Edits to a minibinder against YdaF

The target is the bacterial putative ribosomal N-acetyltransferase YdaF: MRTQPVLYTKRLILRPQQLTDIPELVRWAGDFEVADTALNIPHPYNDEAAIQWINYSLESWKNQQQAVFAIEFKYKPGLIGVIGLASIDYRHRNAEMGYWLGVPFWGQGLATEAAARILAFAFEGLDLDRVYAQYFVRNPASGRILEKIGMQQEGRLRSHVRQWGKPEDLILCGILRTEWRKSGQGQ

The starting binder, our first reference, is: SKWLYFYKGFGPKAAREYRKEYINDDEQPKRILDSFEKEAKKEIKENPGEKEAYERVLKIIDNARKKQ

Here is the predicted structure of the unmutated complex.
Amino acid sequence: MRTQPVLYTKRLILRPQQLTDIPELVRWAGDFEVADTALNIPHPYNDEAAIQWINYSLESWKNQQQAVFAIEFKYKPGLIGVIGLASIDYRHRNAEMGYWLGVPFWGQGLATEAAARILAFAFEGLDLDRVYAQYFVRNPASGRILEKIGMQQEGRLRSHVRQWGKPEDLILCGILRTEWRKSGQGQ
Amino acid sequence: SKWLYFYKGFGPKAAREYRKEYINDDEQPKRILDSFEKEAKKEIKENPGEKEAYERVLKIIDNARKKQ
Repeated sequence: MRTQPVLYTKRLILRPQQLTDIPELVRWAGDFEVADTALNIPHPYNDEAAIQWINYSLESWKNQQQAVFAIEFKYKPGLIGVIGLASIDYRHRNAEMGYWLGVPFWGQGLATEAAARILAFAFEGLDLDRVYAQYFVRNPASGRILEKIGMQQEGRLRSHVRQWGKPEDLILCGILRTEWRKSGQGQ
Repeated sequence: SKWLYFYKGFGPKAAREYRKEYINDDEQPKRILDSFEKEAKKEIKENPGEKEAYERVLKIIDNARKKQ
């Protein structure tokens, strides 16, 4: 069916975004440290940005382009971050993963936990063959998260994007379904 | 200033595609606000435990309309 699923981890609920997420989106994505370490988060981040983002994420699910989830704790309501699959390609069976967490939630294994669940969703739920991700070279914490979920570095993309008017290098990482199953994550 | 059309999926491809949509759709802010208002009013009726949260959404929408 067309309803976006709710996904669960040990500590987290990954659910569709909703209109009541606007305050938490503004609060957490509005921190410059979040915007500076993720591609495509505007700064400053206001109500209008959150409105447009929620609308886009809901529409992109309907159009089979993206699957974007709010991250929240099982024991405490409220969005603490966003994770999902973008550029979903059902013909070539791959997608790009992206995520961010509010700054207070960093360093607790939460991004790794959410990302691992999104891999299971991509490979088992969407029947994809490959998930990839990109991170700024200057953000090695994101690289460590991707390594922990089994991604392999595939290349450095020099001056691939611009952020705050400056060119940035990205690291491209990826993981194949066969590698994911061999790792024991899919069992 | 005016509404900034903030888009963001993940990765460089999504950023380029969103800017193209933004350029071509001058009525997008009104459609989004109208759609969100309708949904919030529906949720207030159907989900009384979330009434106050959705009333705050309606206020946010009203303020956003004033900025257009």

Every structure and binding outcome here is predicted, and none is measured.

Design 1. In P12S/E21M, P12 opens the binder's first helix against target L39, Q134, H160 and V161, while E21 has no consistent partner. Predicted binding hardly moves. S12 only grazes target N40, and M21 only grazes N63. New backbone hydrogen bonds from binder W3 and A14 may offset the lost proline packing.

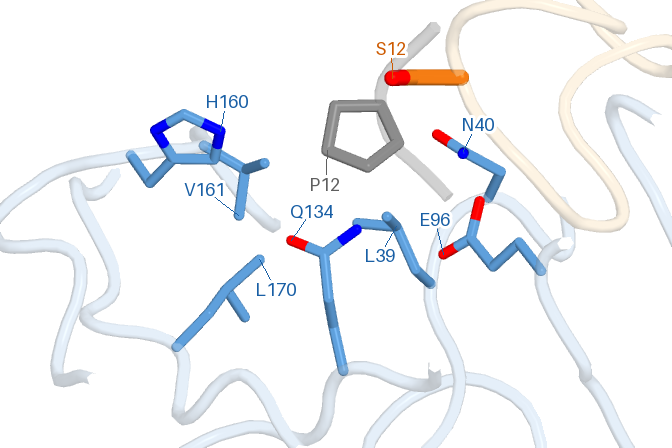
P12S near target L39, Q134, H160 and V161, with the old side chain gray, the new one orange and target residues blue. In every panel, a dashed line is a polar contact in that particular model; the text counts only contacts that most of the models share.

Design 2. I60L changes a residue in the binder's third helix that rests on target I22 and D47. The variant is predicted to engage the target far less strongly than the reference. Leucine reaches the same partners, but the binder shifts. The contacts don't explain the loss, though isoleucine's branching close to the backbone may matter.

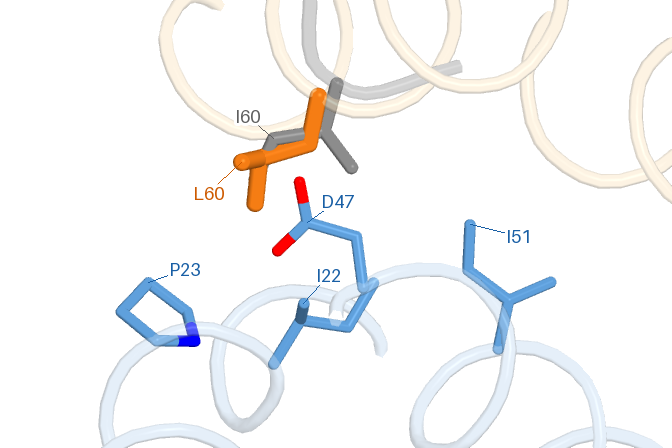
I60L beside target I22, D47 and I51.

Design 3. A64Y replaces a third-helix alanine that just brushes target E48 and I51. So here's the deal: predicted binding is much worse. The binder finds no reliable placement, probably because a tyrosine ring cannot fit where a methyl group already reaches the target.

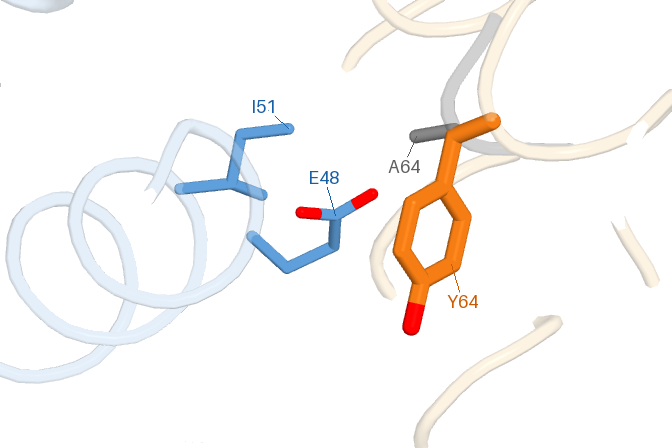
A64Y near target E48 and I51, overlaid on the reference pose.

Design 4. K13W/Y54Q alters K13 in the first helix, which skims target S87, and Y54 in the third, which lies against target L19 and T20. Were the binder to take on both, the expected result would be a large loss of binding. No convincing complex emerges. Added bulk at 13 or the missing ring at 54 could be responsible.

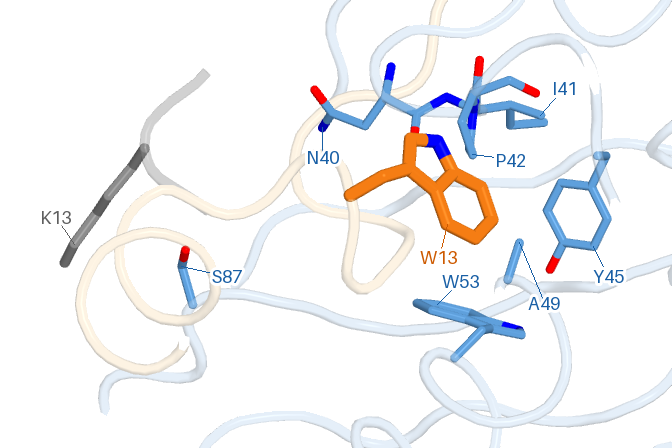
K13W with target N40, W53 and S87, overlaid on the reference pose.

Design 5. With A15T/V57Y, the first-helix alanine lightly contacts target N40, and the third-helix valine sits on target L19 and T20. There is reason to expect much weaker binding. The binder's position becomes uncertain. Tyrosine may overfill the valine's space, although the threonine could also contribute.

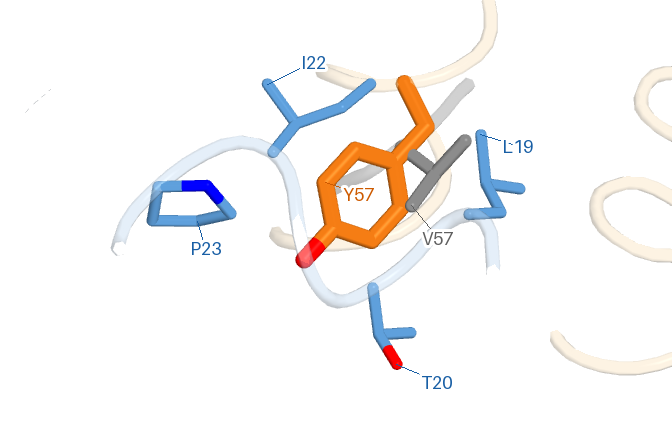
V57Y next to target L19, T20 and I22.

Design 6. Y5N/K67A removes a ring in the binder's N-terminal loop that leans on target Q52, plus a third-helix salt bridge to target E48. The pair leaves predicted binding about where it is. Both replacements keep only faint contact with those partners, suggesting that neither original interaction is essential. Exposed salt bridges often add little because water competes for the charges.

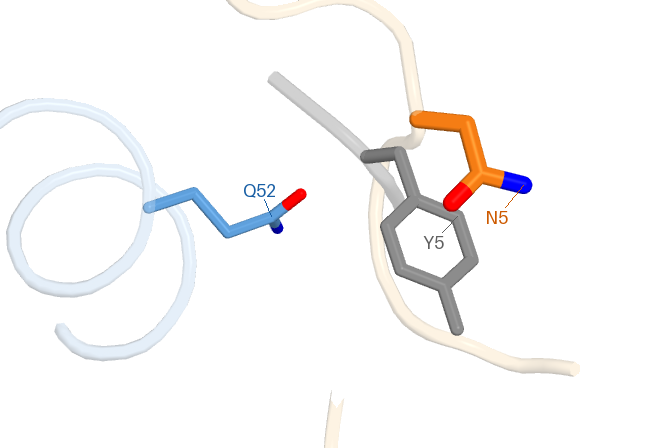
Y5N beside target Q52.

Design 7. L4M edits a loop residue whose backbone hydrogen-bonds to target Q52. In the model, this variant engages the target about as strongly as the reference. The pose moves and M4 hardly reaches Q52, so that bond seems dispensable.

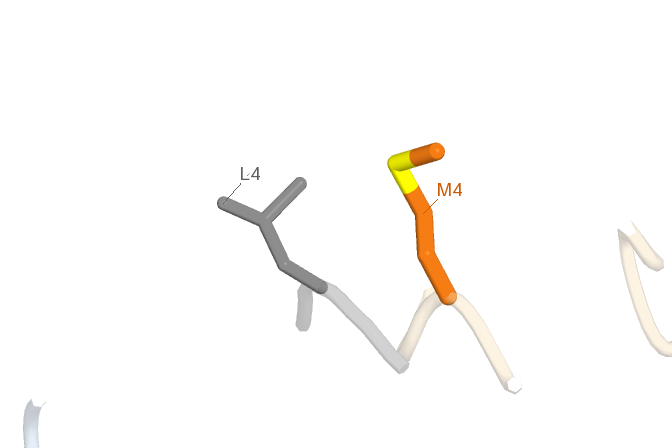
L4M, with no target residue close enough to draw.

Design 8. F6Y adds a hydroxyl to a loop phenylalanine that rests against target P42. Predicted binding comes out about the same. Y6 makes no lasting contact with the target, which suggests that the ring's packing on P42 contributes little.

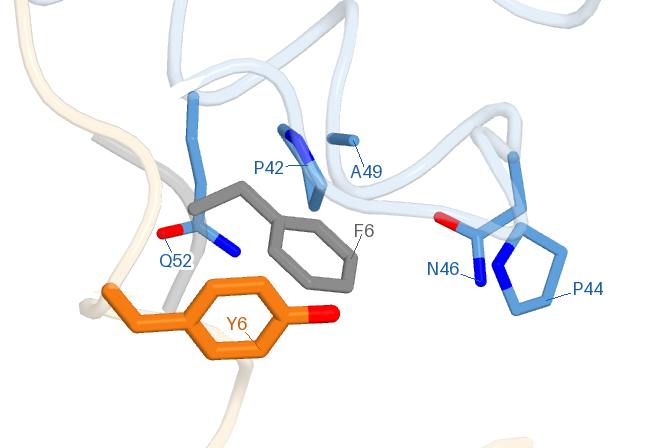
F6Y near target P42, P44 and A49.

Design 9. In F36L/Y54L, F36 in the binder's second helix covers target L19, I51, I54 and N55, while Y54 lies on L19 and T20. Making both edits would give a predicted loss of binding. The binder shifts, with L36 keeping only L19 and L54 only T20. Leucine is hydrophobic too, but probably cannot span this patch as the rings do.

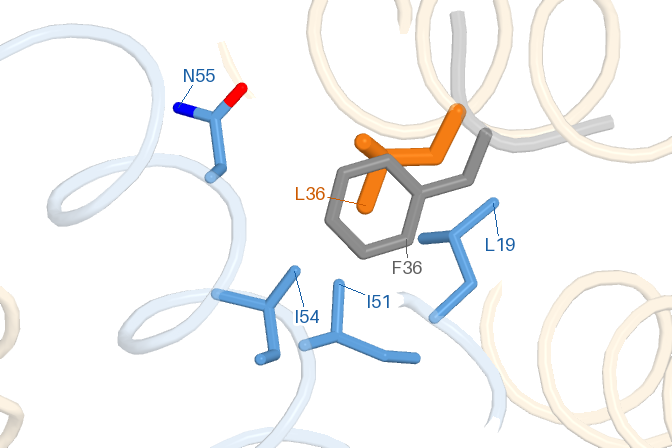
F36L against target L19, I51, I54 and N55.

Design 10. P12L/F36L combines that same edit over the L19 patch with replacement of the proline beside target L39, Q134, H160 and V161. We can expect weaker binding. L36 loses I54, L12 merely brushes L39, and the shifted binder gives up its G9 hydrogen bond to target N40 and its F10 contact with A86. F36L is shared with design 9, making it a suspect, but it is not isolated.

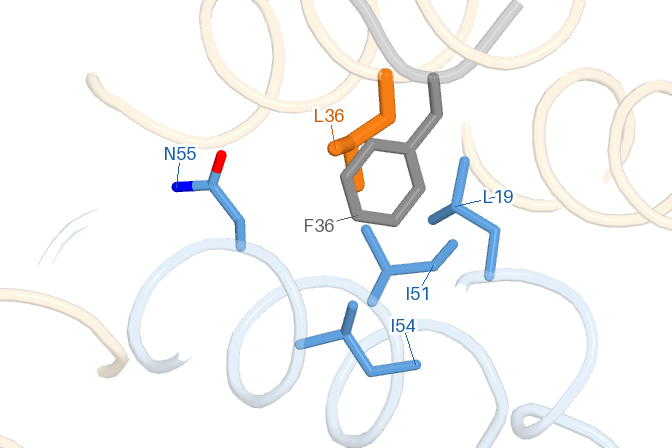
F36L, from the P12L/F36L variant, with target L19, I51, I54 and N55.

Design 11. Y54K changes only the tyrosine lying on target L19 and T20. This edit severely impairs predicted binding, and the model cannot place the binder with confidence. A flexible, charged lysine is presumably a poor substitute for a broad ring against leucine and threonine.

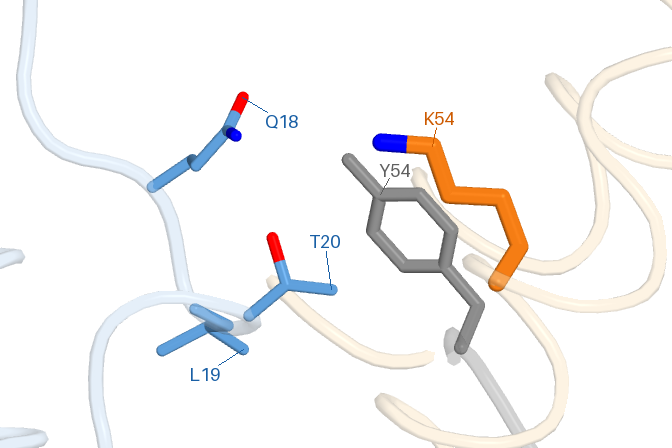
Y54K near target Q18, L19 and T20.

Design 12. G11Y/Y54S pairs another replacement of Y54 with an edit to the loop glycine whose backbone hydrogen-bonds to target N40. The variant is modelled as engaging the target far less strongly than the reference. It has no dependable pose. Tyrosine may crowd the loop, but a polar residue at 54 could be enough, as in design 11.

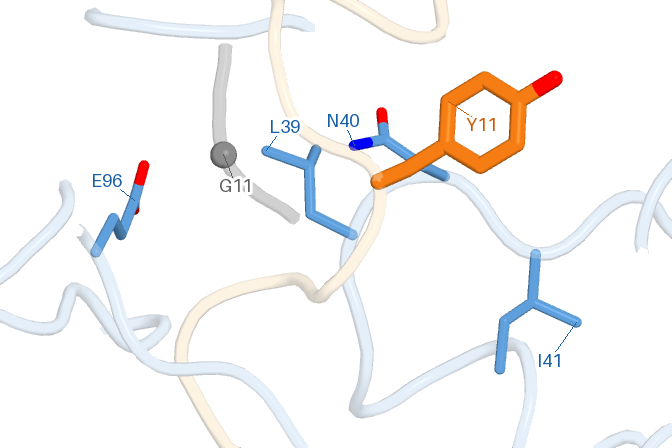
G11Y among target L39, N40, I41 and E96, overlaid on the reference pose.

Design 13. F10E swaps out the loop phenylalanine that sits on G84, A86 and G98 in the target's strands. The prediction is that it binds worse. E10 only skirts target S87, E96 and Y132, and the binder shifts, taking its W3 from E48 and Q52 to Y99. Those small strand residues likely leave a flat surface that suits a ring, while a carboxylate may be repelled by E96.

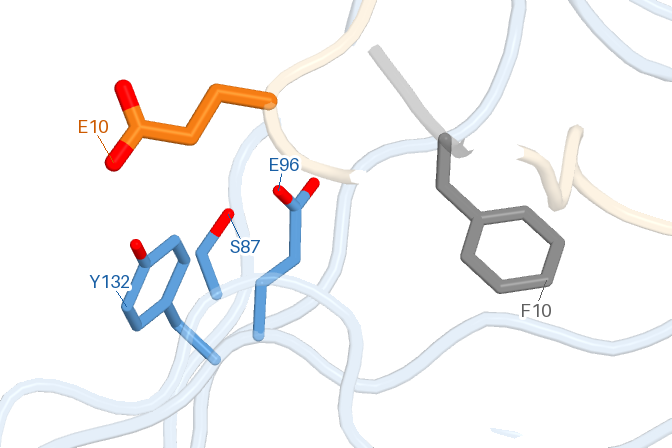
F10E near target S87, E96 and Y132, with the reference binder overlaid on the new pose.

Design 14. G11Q/F36L edits the glycine bonded to target N40 and the phenylalanine covering L19, I51, I54 and N55. With both in place, the computed result is a loss of binding. Q11 keeps the backbone bond and packs against N40 and W53, so glycine is not required for that bond. The pose shifts and L36 retains only L19, again pointing tentatively to the missing ring.

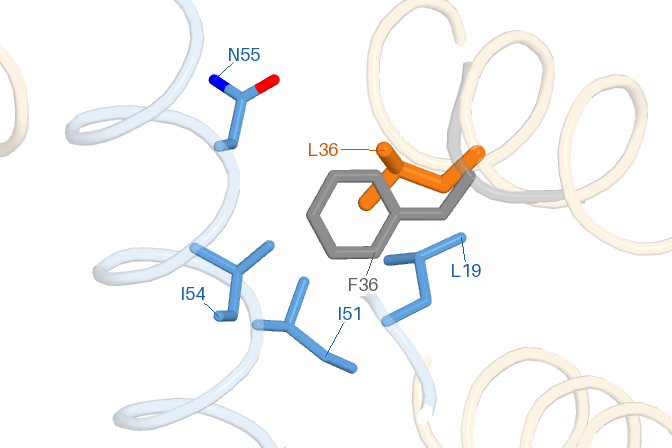
F36L, from the G11Q/F36L variant, facing target L19, I51, I54 and N55.

Design 15. F6P/K8F changes two loop residues: F6 rests on target P42, and K8 only grazes target W53 and Y56. There is reason to expect stronger binding, and this becomes the reference. F8 nestles among target I41, Y45, W53 and W100, while P6 makes little contact. Binder G9 and G11 lose their bonds to N40, but G9 pairs with the L39 backbone and F10 adds V68 and L85. Burying a ring in an aromatic pocket is the likely gain, though proline may help by stiffening the loop.

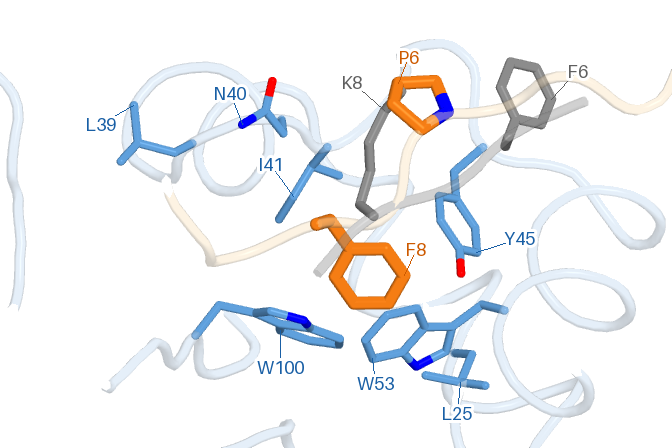
K8F and F6P, with target I41, Y45, W53 and W100.

Design 16. E21K reverses the charge of a first-helix residue that, in the new reference, hydrogen-bonds to target Q65. The edit improves predicted binding and is carried forward with F6P/K8F. K21 forms a salt bridge with target E59, and binder Y22 hydrogen-bonds to the same glutamate. Binder G11 also regains its bond to N40. A positive charge probably suits this acidic neighbor better than a negative one.

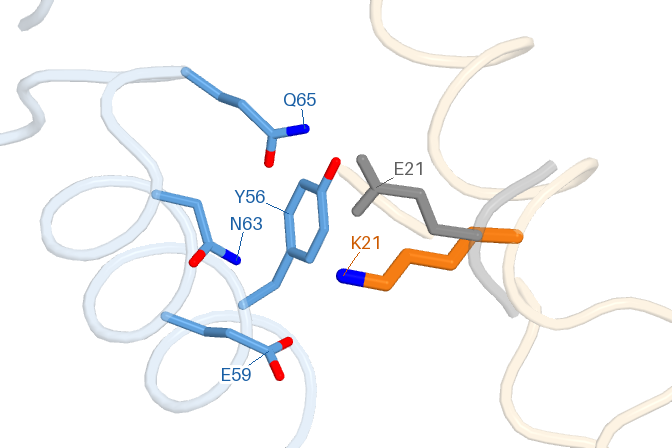
E21K near target E59, N63 and Q65.

Design 17. A53Y/V57R enlarges two third-helix residues: A53 touches target T20, and V57 touches L19 and T20. The variant is predicted to engage the target far less strongly than the reference. No trustworthy pose remains. As in design 5, a larger residue at 57 may push the helix away, though Y53 could do the same.

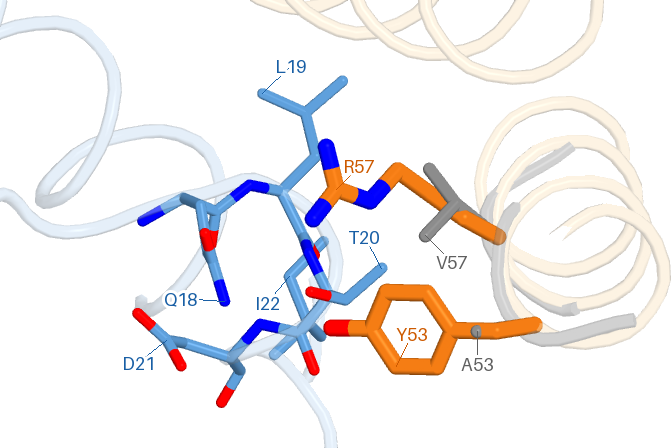
V57R and A53Y near target L19, T20 and I22, overlaid on the reference pose.

Design 18. In I32M/K67R, I32 in the second helix meets target N55, and K67 packs and forms a salt bridge with target E48. This one is expected to bind worse. R67 keeps the bridge and M32 reaches further, to I51 and Q52, while binder W3 loses I51 and Y5 loses P42 and its bond to Q52. Methionine may be displacing the N-terminal loop, but the edits are not separated.

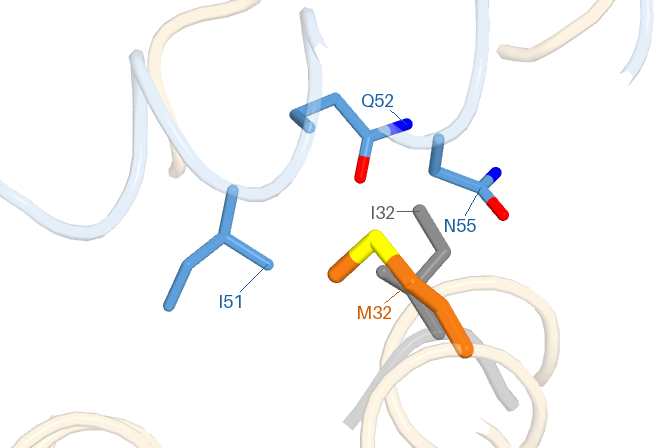
I32M beside target I51, Q52 and N55.

The best overall is design 16, which carries F6P/K8F/E21K and is predicted to bind far better than the starting binder, with a confidently modelled interface. Its sequence is: SKWLYPYFGFGPKAAREYRKKYINDDEQPKRILDSFEKEAKKEIKENPGEKEAYERVLKIIDNARKKQ

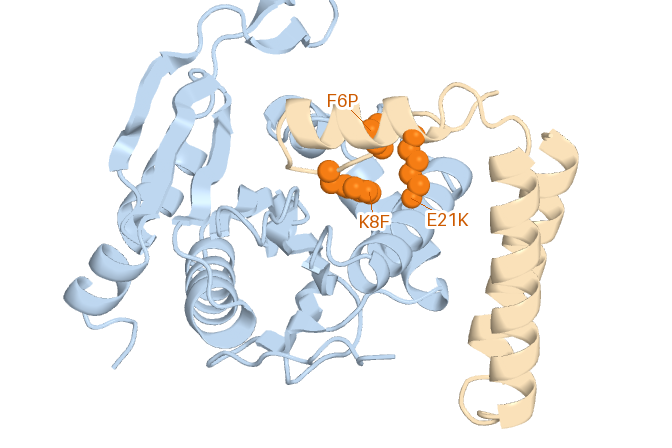
The final complex, with the target pale blue, the binder pale orange and the changed side chains as orange spheres.

So what does YdaF want? The predictions favor aromatic residues in the binder's loop: F10 on the strand surface around target G84, A86 and G98, and F8, introduced alongside P6, against I41 and W53. They favor lysine at binder position 21, opposite target E59. Around target L19, T20 and I22, they favor keeping Y54 and I60 and, on evidence from paired edits, F36 and compact residues at 53 and 57. Binder positions 4, 5, 6 and 67 look more forgiving, at least in the starting design.

The things to avoid, by these predictions, are bulk at 64 and probably 57, an acid at 10, and polar replacements at 54. Even leucine deserves caution, since every variant placing it at 36 or 60 has weaker predicted binding.